The target is a DUF1413 domain-containing protein from Staphylococcaceae, or possibly one domain of it. Its site combines a largely hydrophobic helical surface, edged by positive charges, with neighboring loops.

Target sequence: MKYKGEDFNEFKRRILGAAFSLSEDITFTFSDLNLKSGFTCSTEVQQEVGRWFSYFVKHTPNVPFVIIGKNSNGNLVYRKTGPNPMRHKRNWKGGNN

Starting minibinder, 93 residues: SRIRAGQIISDEEFEREFRRIKRAVREVRRLYREGRLTAKEAADAYAEALYYMMRLVYSALVQKKQEFAKRVVDAIIEASILYKEAKEEYRRQ

Modelled complex:
Amino acid sequence: MKYKGEDFNEFKRRILGAAFSLSEDITFTFSDLNLKSGFTCSTEVQQEVGRWFSYFVKHTPNVPFVIIGKNSNGNLVYRKTGPNPMRHKRNWKGGNN
Amino acid sequence: SRIRAGQIISDEEFEREFRRIKRAVREVRRLYREGRLTAKEAADAYAEALYYMMRLVYSALVQKKQEFAKRVVDAIIEASILYKEAKEEYRRQ
């Protein structure tokens, strides 16, 4: 059975691209990212990517996002925390060129 | 090629650094599958790679290099899966 997730995979890419493009300290919801992405897909795919994005933020190390709470509609609110060259504690490089 | 977050870098420097990070992820995956790294060691290495990918995507976006940014985003998604797999195995131990 072939996986029919081309919209799912493309929307994930568009959503992350939109999130990385935000200025530091901006607060946002998934709906803000959806609008910024300009991608059209079914409500089902939108909901699935929204759930994936929250999971990605919670569990992926070194992401420049945090969950700061929920708004009055019950939607997760995120904040862009970086990258900011002046704010990173660690400046590890993984070896030579 | 020493790359700081947000540094303006040439396309050649970007490609060199990106290839270096991707090669490192592939090597960690290989060693982990061969049993030559523990789950913790693999997870830590993937997390380090993700840190540098986050810096690269930011550099690409500051310079408005959308195609580079897309390629780094793909690599971030892939490395996050690899990290999750190693982290879950480590958690069971």

The structures here are computed rather than measured, so every binding effect is a prediction. Labels such as F20 always mean target residues; binder residues go by position. Each variant is built on and compared with the reference, the best design so far, and only improvements carry forward.

## Variant 1

The binder's tyrosine 52 lies against W92 and hydrogen-bonds to its backbone. Might Y to Q at position 52 make binding poorer?

Prediction: Yes, poorer binding is expected. Glutamine finds no lasting contact and the binder shifts, suggesting that the ring helps hold W92.

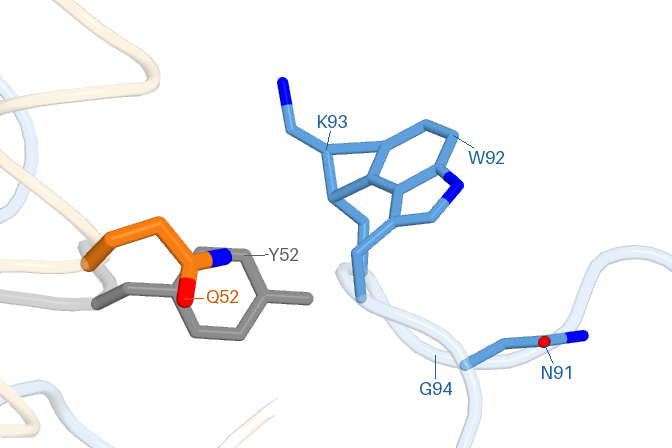
Y to Q at position 52 near W92, with the old side chain gray, the new orange and target residues blue. The close-ups each come from a single predicted structure, whose polar contacts are dashed; only those that persist from model to model count as bonds in the text.

## Variant 2

Aspartate at position 74 forms a salt bridge with R13. Would D to E here make a stronger or weaker candidate?

Prediction: Far weaker, it seems. The binder sits differently, with glutamate hydrogen-bonding to N62. The charge is unchanged, so side-chain length probably matters.

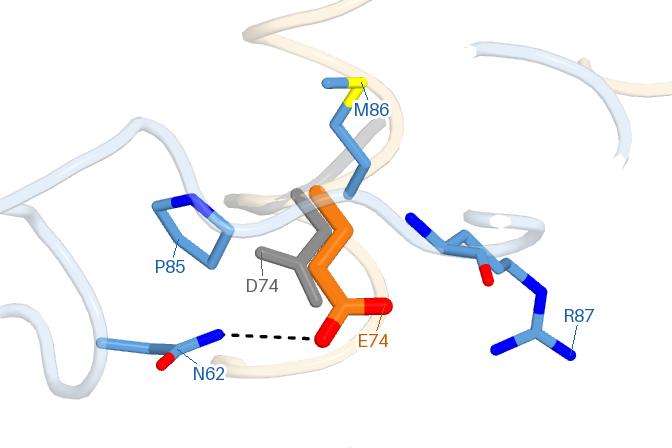
D to E at position 74, overlaid on the new pose near N62 and R87.

## Variant 3

Glutamate at position 48 rests against W92. Which word fits binding after D replaces E: stronger or weaker?

Prediction: Neither; about equal. Aspartate forms a salt bridge with R87 instead, perhaps an even trade.

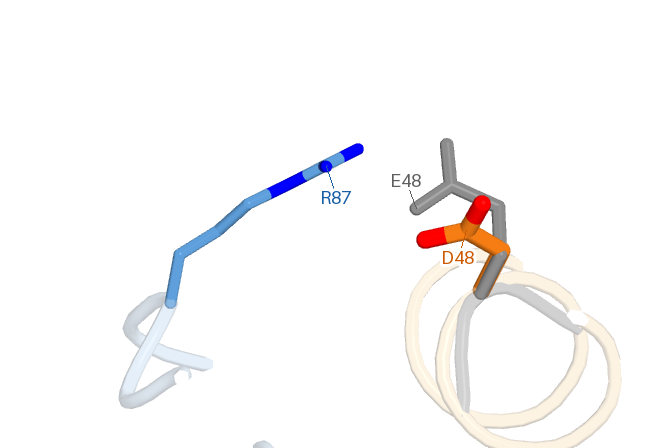
E to D at position 48, beside R87.

## Variant 4

Take A to R at position 47 and V to D at position 73. Alanine contacts P61 and N62; valine touches R13, L16 and F20. Does binding improve?

Prediction: No, a large regression. No reliable pose emerges. Crowding at the loop or charge on a hydrophobic patch could each contribute.

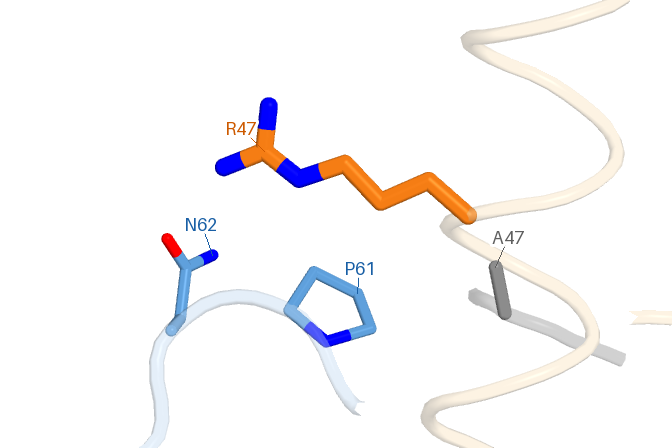
A to R at position 47, near P61 and N62.

## Variant 5

Isoleucine at position 77 nestles among K12, R13, L16 and W52. Does I to F here reduce the binder's hold?

Prediction: Yes, greatly. The binder cannot be placed with confidence, possibly because the rigid ring is too large for this space.

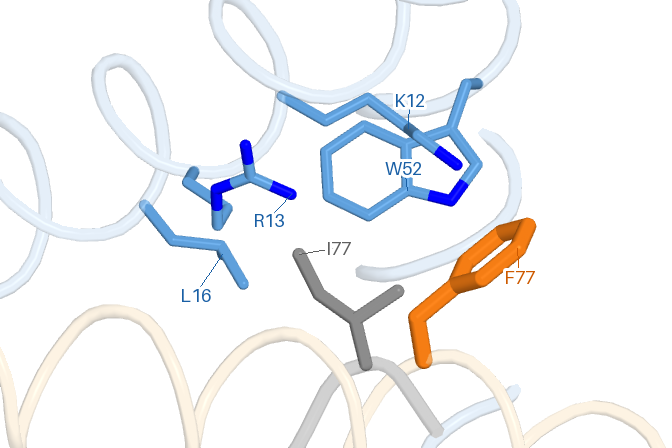
I to F at position 77, near L16 and W52.

## Variant 6

Consider K to N at position 70 and V to L at position 73. Lysine has no steady partner; valine touches R13, L16 and F20. Is the binder stickier?

Prediction: Yes, stickier, and this becomes the reference. Asparagine reaches R13, while the larger leucine keeps valine's partners and may fill the patch better. Either change could be responsible.

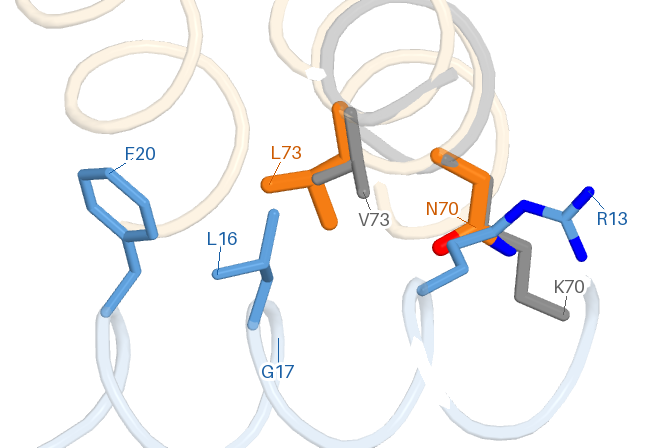
K to N at position 70 and V to L at position 73, near R13 and F20.

## Variant 7

Glutamate at position 48 now touches R90 and hydrogen-bonds to the backbone of N91 and W92. Might E to K here make binding poorer?

Prediction: Yes, far poorer. Lysine has no stable contact, and the binder shifts. Since glutamate and aspartate both serve, this arginine-bearing stretch of target probably prefers negative charge.

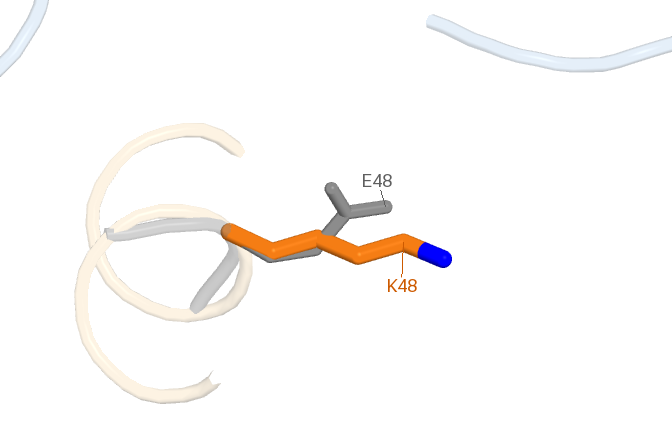
E to K at position 48, with no target residue close enough to draw.

## Variant 8

Aspartate at position 74 still pairs with R13. Would D to V here give a stronger or weaker candidate?

Prediction: Much weaker, it seems. Valine meets M86 and R87 in a different pose. Like glutamate, it leaves R13, suggesting that the bridge needs both aspartate's charge and its short reach.

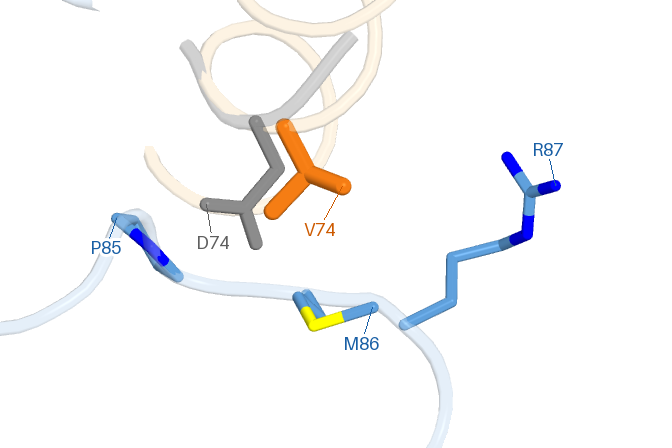
D to V at position 74, near M86 and R87.

## Variant 9

Take M to Q at position 54 and I to E at position 77. Methionine touches F20, N62 and V63; isoleucine touches K12 and L16. Pick the word for binding: stronger or weaker?

Prediction: Far weaker. In a shifted pose, glutamine hydrogen-bonds to the P61 backbone and glutamate pairs with K12. These polar links apparently cannot replace hydrophobic packing, though the two effects cannot be separated.

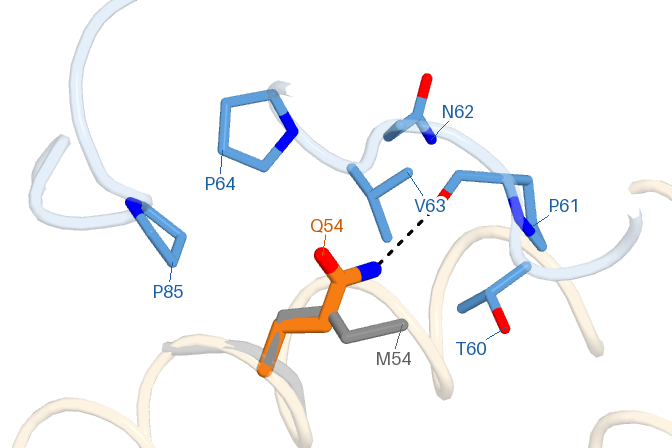
M to Q at position 54, near P61 and V63.

## Variant 10

Consider R to I at position 2 and A to Y at position 49. Arginine, in a loop, has no regular partner; alanine touches W92. Is this an improvement?

Prediction: No; binding is neither better nor worse. Isoleucine only grazes R87 and tyrosine makes no lasting contact, so both positions seem peripheral.

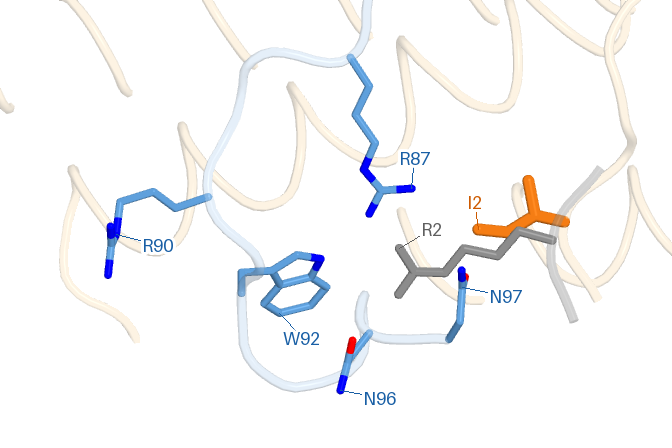
R to I at position 2, near R87.

## Variant 11

Alanine at position 47 sits against P61, its backbone hydrogen-bonded to N62. Does A to R here, on its own, reduce the hold?

Prediction: Yes, sharply. Arginine still touches P61, but the binder shifts and the hydrogen bond disappears. A small side chain probably lets the backbone approach this loop.

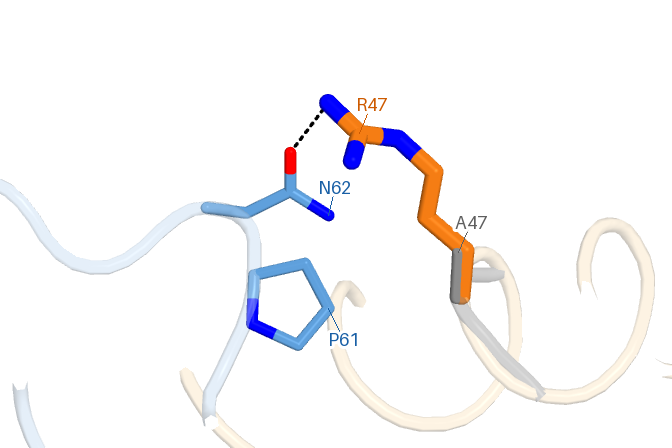
A to R at position 47, overlaid on the new pose near P61 and N62.

## Variant 12

Lysine at position 84 leans on Y55. Does K to I here make the binder stickier?

Prediction: Yes, stickier, and the change joins the reference. Isoleucine touches both Y55 and H59, and its branched hydrocarbon plausibly suits these rings better than a flexible, charged chain.

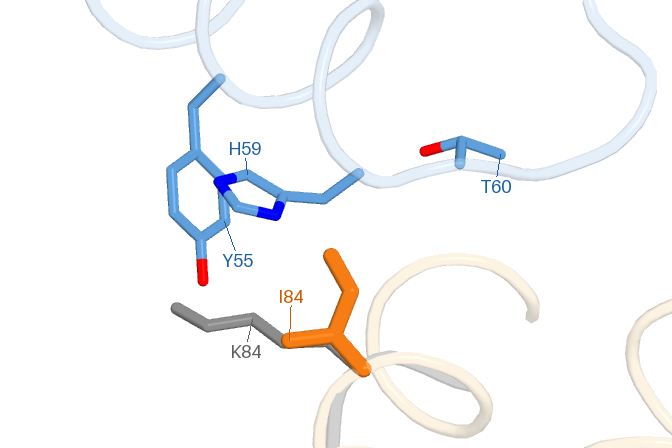
K to I at position 84, near Y55 and H59.

## Variant 13

Take K to M at position 87 and Y to I at position 90, where neither original residue steadily touches the target. Might binding be poorer?

Prediction: No; it should be similar. The replacements also find no partners, so their hydrophobic surfaces presumably have nothing to cover.

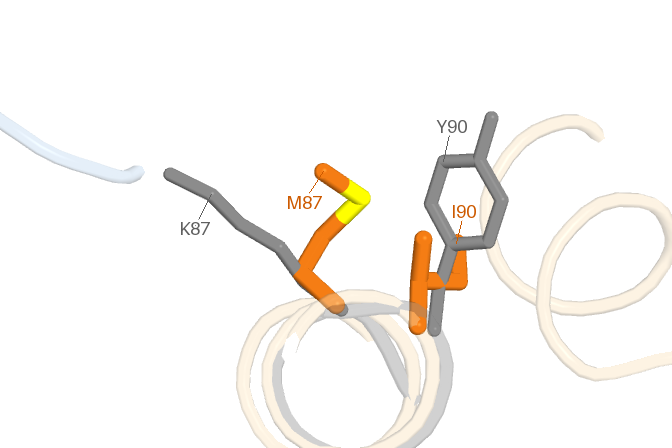
K to M at position 87 and Y to I at position 90, with no target residue nearby.

## Variant 14

Valine at position 57 rests on F20. Would V to Y here make a stronger or weaker candidate?

Prediction: Far weaker, it seems. Tyrosine keeps F20, but the binder shifts and positions 70, 73 and 74 lose their packing against R13. The bulky ring may pry that neighboring helix away.

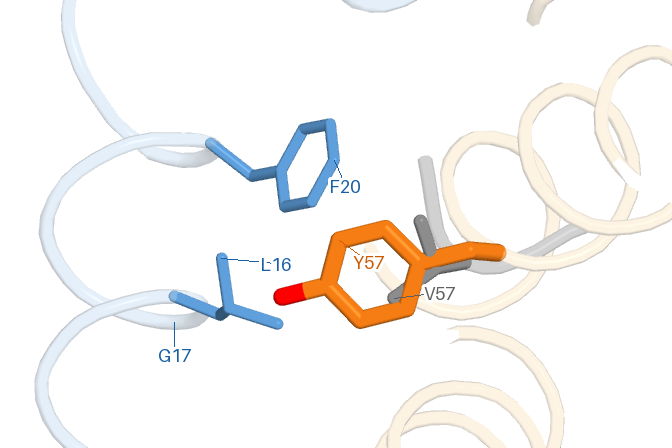
V to Y at position 57, near L16 and F20.

## Variant 15

Methionine at position 54 touches F20, N62 and V63. After M to V here, is binding stronger or weaker?

Prediction: Stronger, giving a new reference. Valine keeps F20 and V63, while the binder's tyrosine 58 gains F20, P64 and a hydrogen bond to K80. A compact hydrophobic residue may let the helix settle closer.

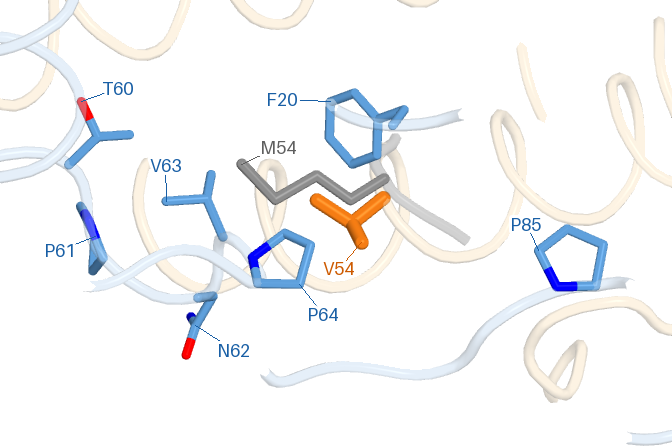
M to V at position 54, near F20 and V63.

## Variant 16

Tyrosine at position 58 touches F20, P64 and P83 and hydrogen-bonds to K80. Does Y to E here improve binding?

Prediction: No; it is neither better nor worse. Glutamate retains only F20, and the contacts do not explain why the losses cost so little.

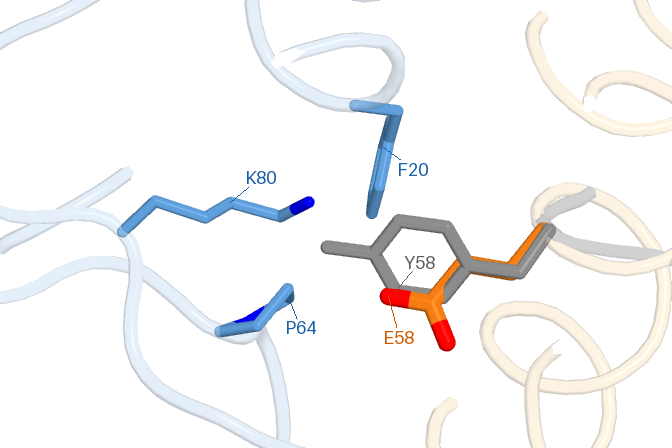
Y to E at position 58, near F20, P64 and K80.

## Variant 17

Consider I to L at position 8 and I to M at position 77. The first isoleucine has no steady contact; the second touches K12, L16 and W52. Is the hold reduced?

Prediction: Yes, it is reduced. Leucine remains unengaged, while methionine meets W52 and Y55 in a shifted pose. Leaving K12 and L16 is the likelier cause, though neither change is tested alone.

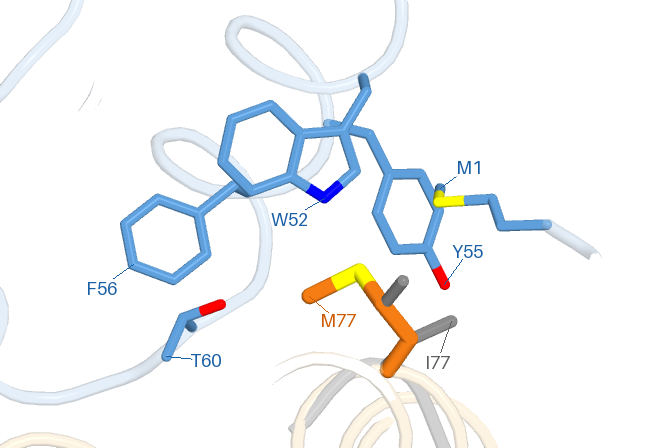
I to M at position 77, near W52 and Y55.

## Variant 18

Take I to S at position 77 and S to Q at position 80. Isoleucine touches K12, L16 and W52; serine lies against F56 and hydrogen-bonds to T60. Is the binder stickier?

Prediction: No, less sticky. The new serine only brushes W52, glutamine meets Y55 while keeping the T60 bond, and the binder shifts. Lost hydrophobic packing and added bulk may both contribute.

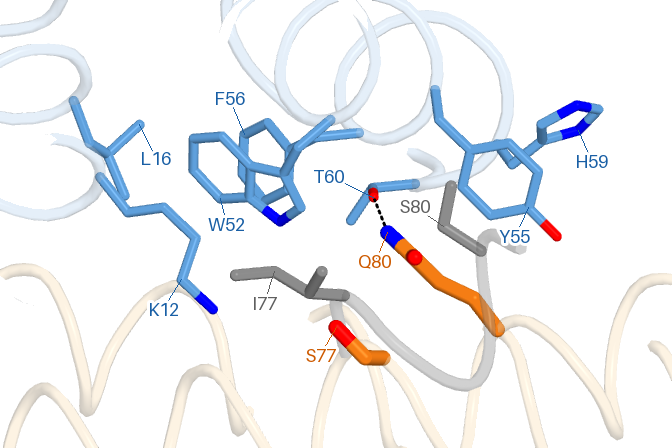
I to S at position 77 and S to Q at position 80, near W52, Y55 and T60.

## Variant 19

Tyrosine at position 58 still contacts F20, P64, K80 and P83. Might Y to R here make binding poorer?

Prediction: No; it should be similar. The pose shifts and arginine keeps only P83. With either charge tolerated, tyrosine's contacts appear dispensable.

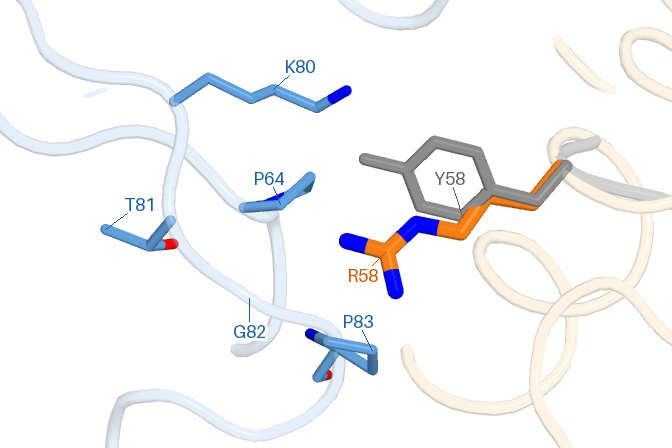
Y to R at position 58, near K80 and P83.

## What the target wants

Variant 15 is the best design overall, with far better predicted binding than the start. It carries K to N at position 70, V to L at position 73, K to I at position 84 and M to V at position 54.

Final sequence: SRIRAGQIISDEEFEREFRRIKRAVREVRRLYREGRLTAKEAADAYAEALYYMVRLVYSALVQKKQEFANRVLDAIIEASILYIEAKEEYRRQ

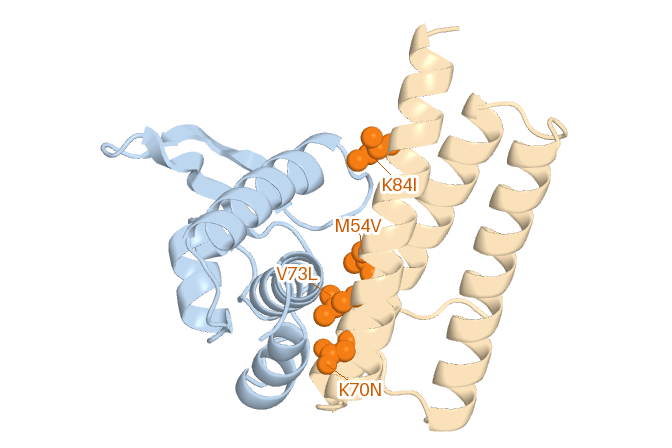
The final complex, with the target pale blue, the binder pale orange and side chains that differ from the start as orange spheres.

The predictions favor two binder helices presenting hydrophobic side chains of modest size: valines at positions 54 and 57 against F20, isoleucine at 77 against L16 and W52, and isoleucine at 84 against Y55 and H59. Leucine at 73 and asparagine at 70 are favored as a pair.

Around that core, they favor aspartate at position 74 for R13 and alanine at 47 beside P61 and N62. An acidic residue at 48 and tyrosine at 52 are preferred where tested, although neither steadily contacts the target in the final model. Position 58 tolerates very different side chains.

The changes to avoid, by these predictions, are bulky residues at positions 47 and 57, positive charge at 48, and a longer or uncharged residue at 74. Every variant replacing isoleucine at 77 also fares worse, so close hydrophobic fit there appears worth preserving.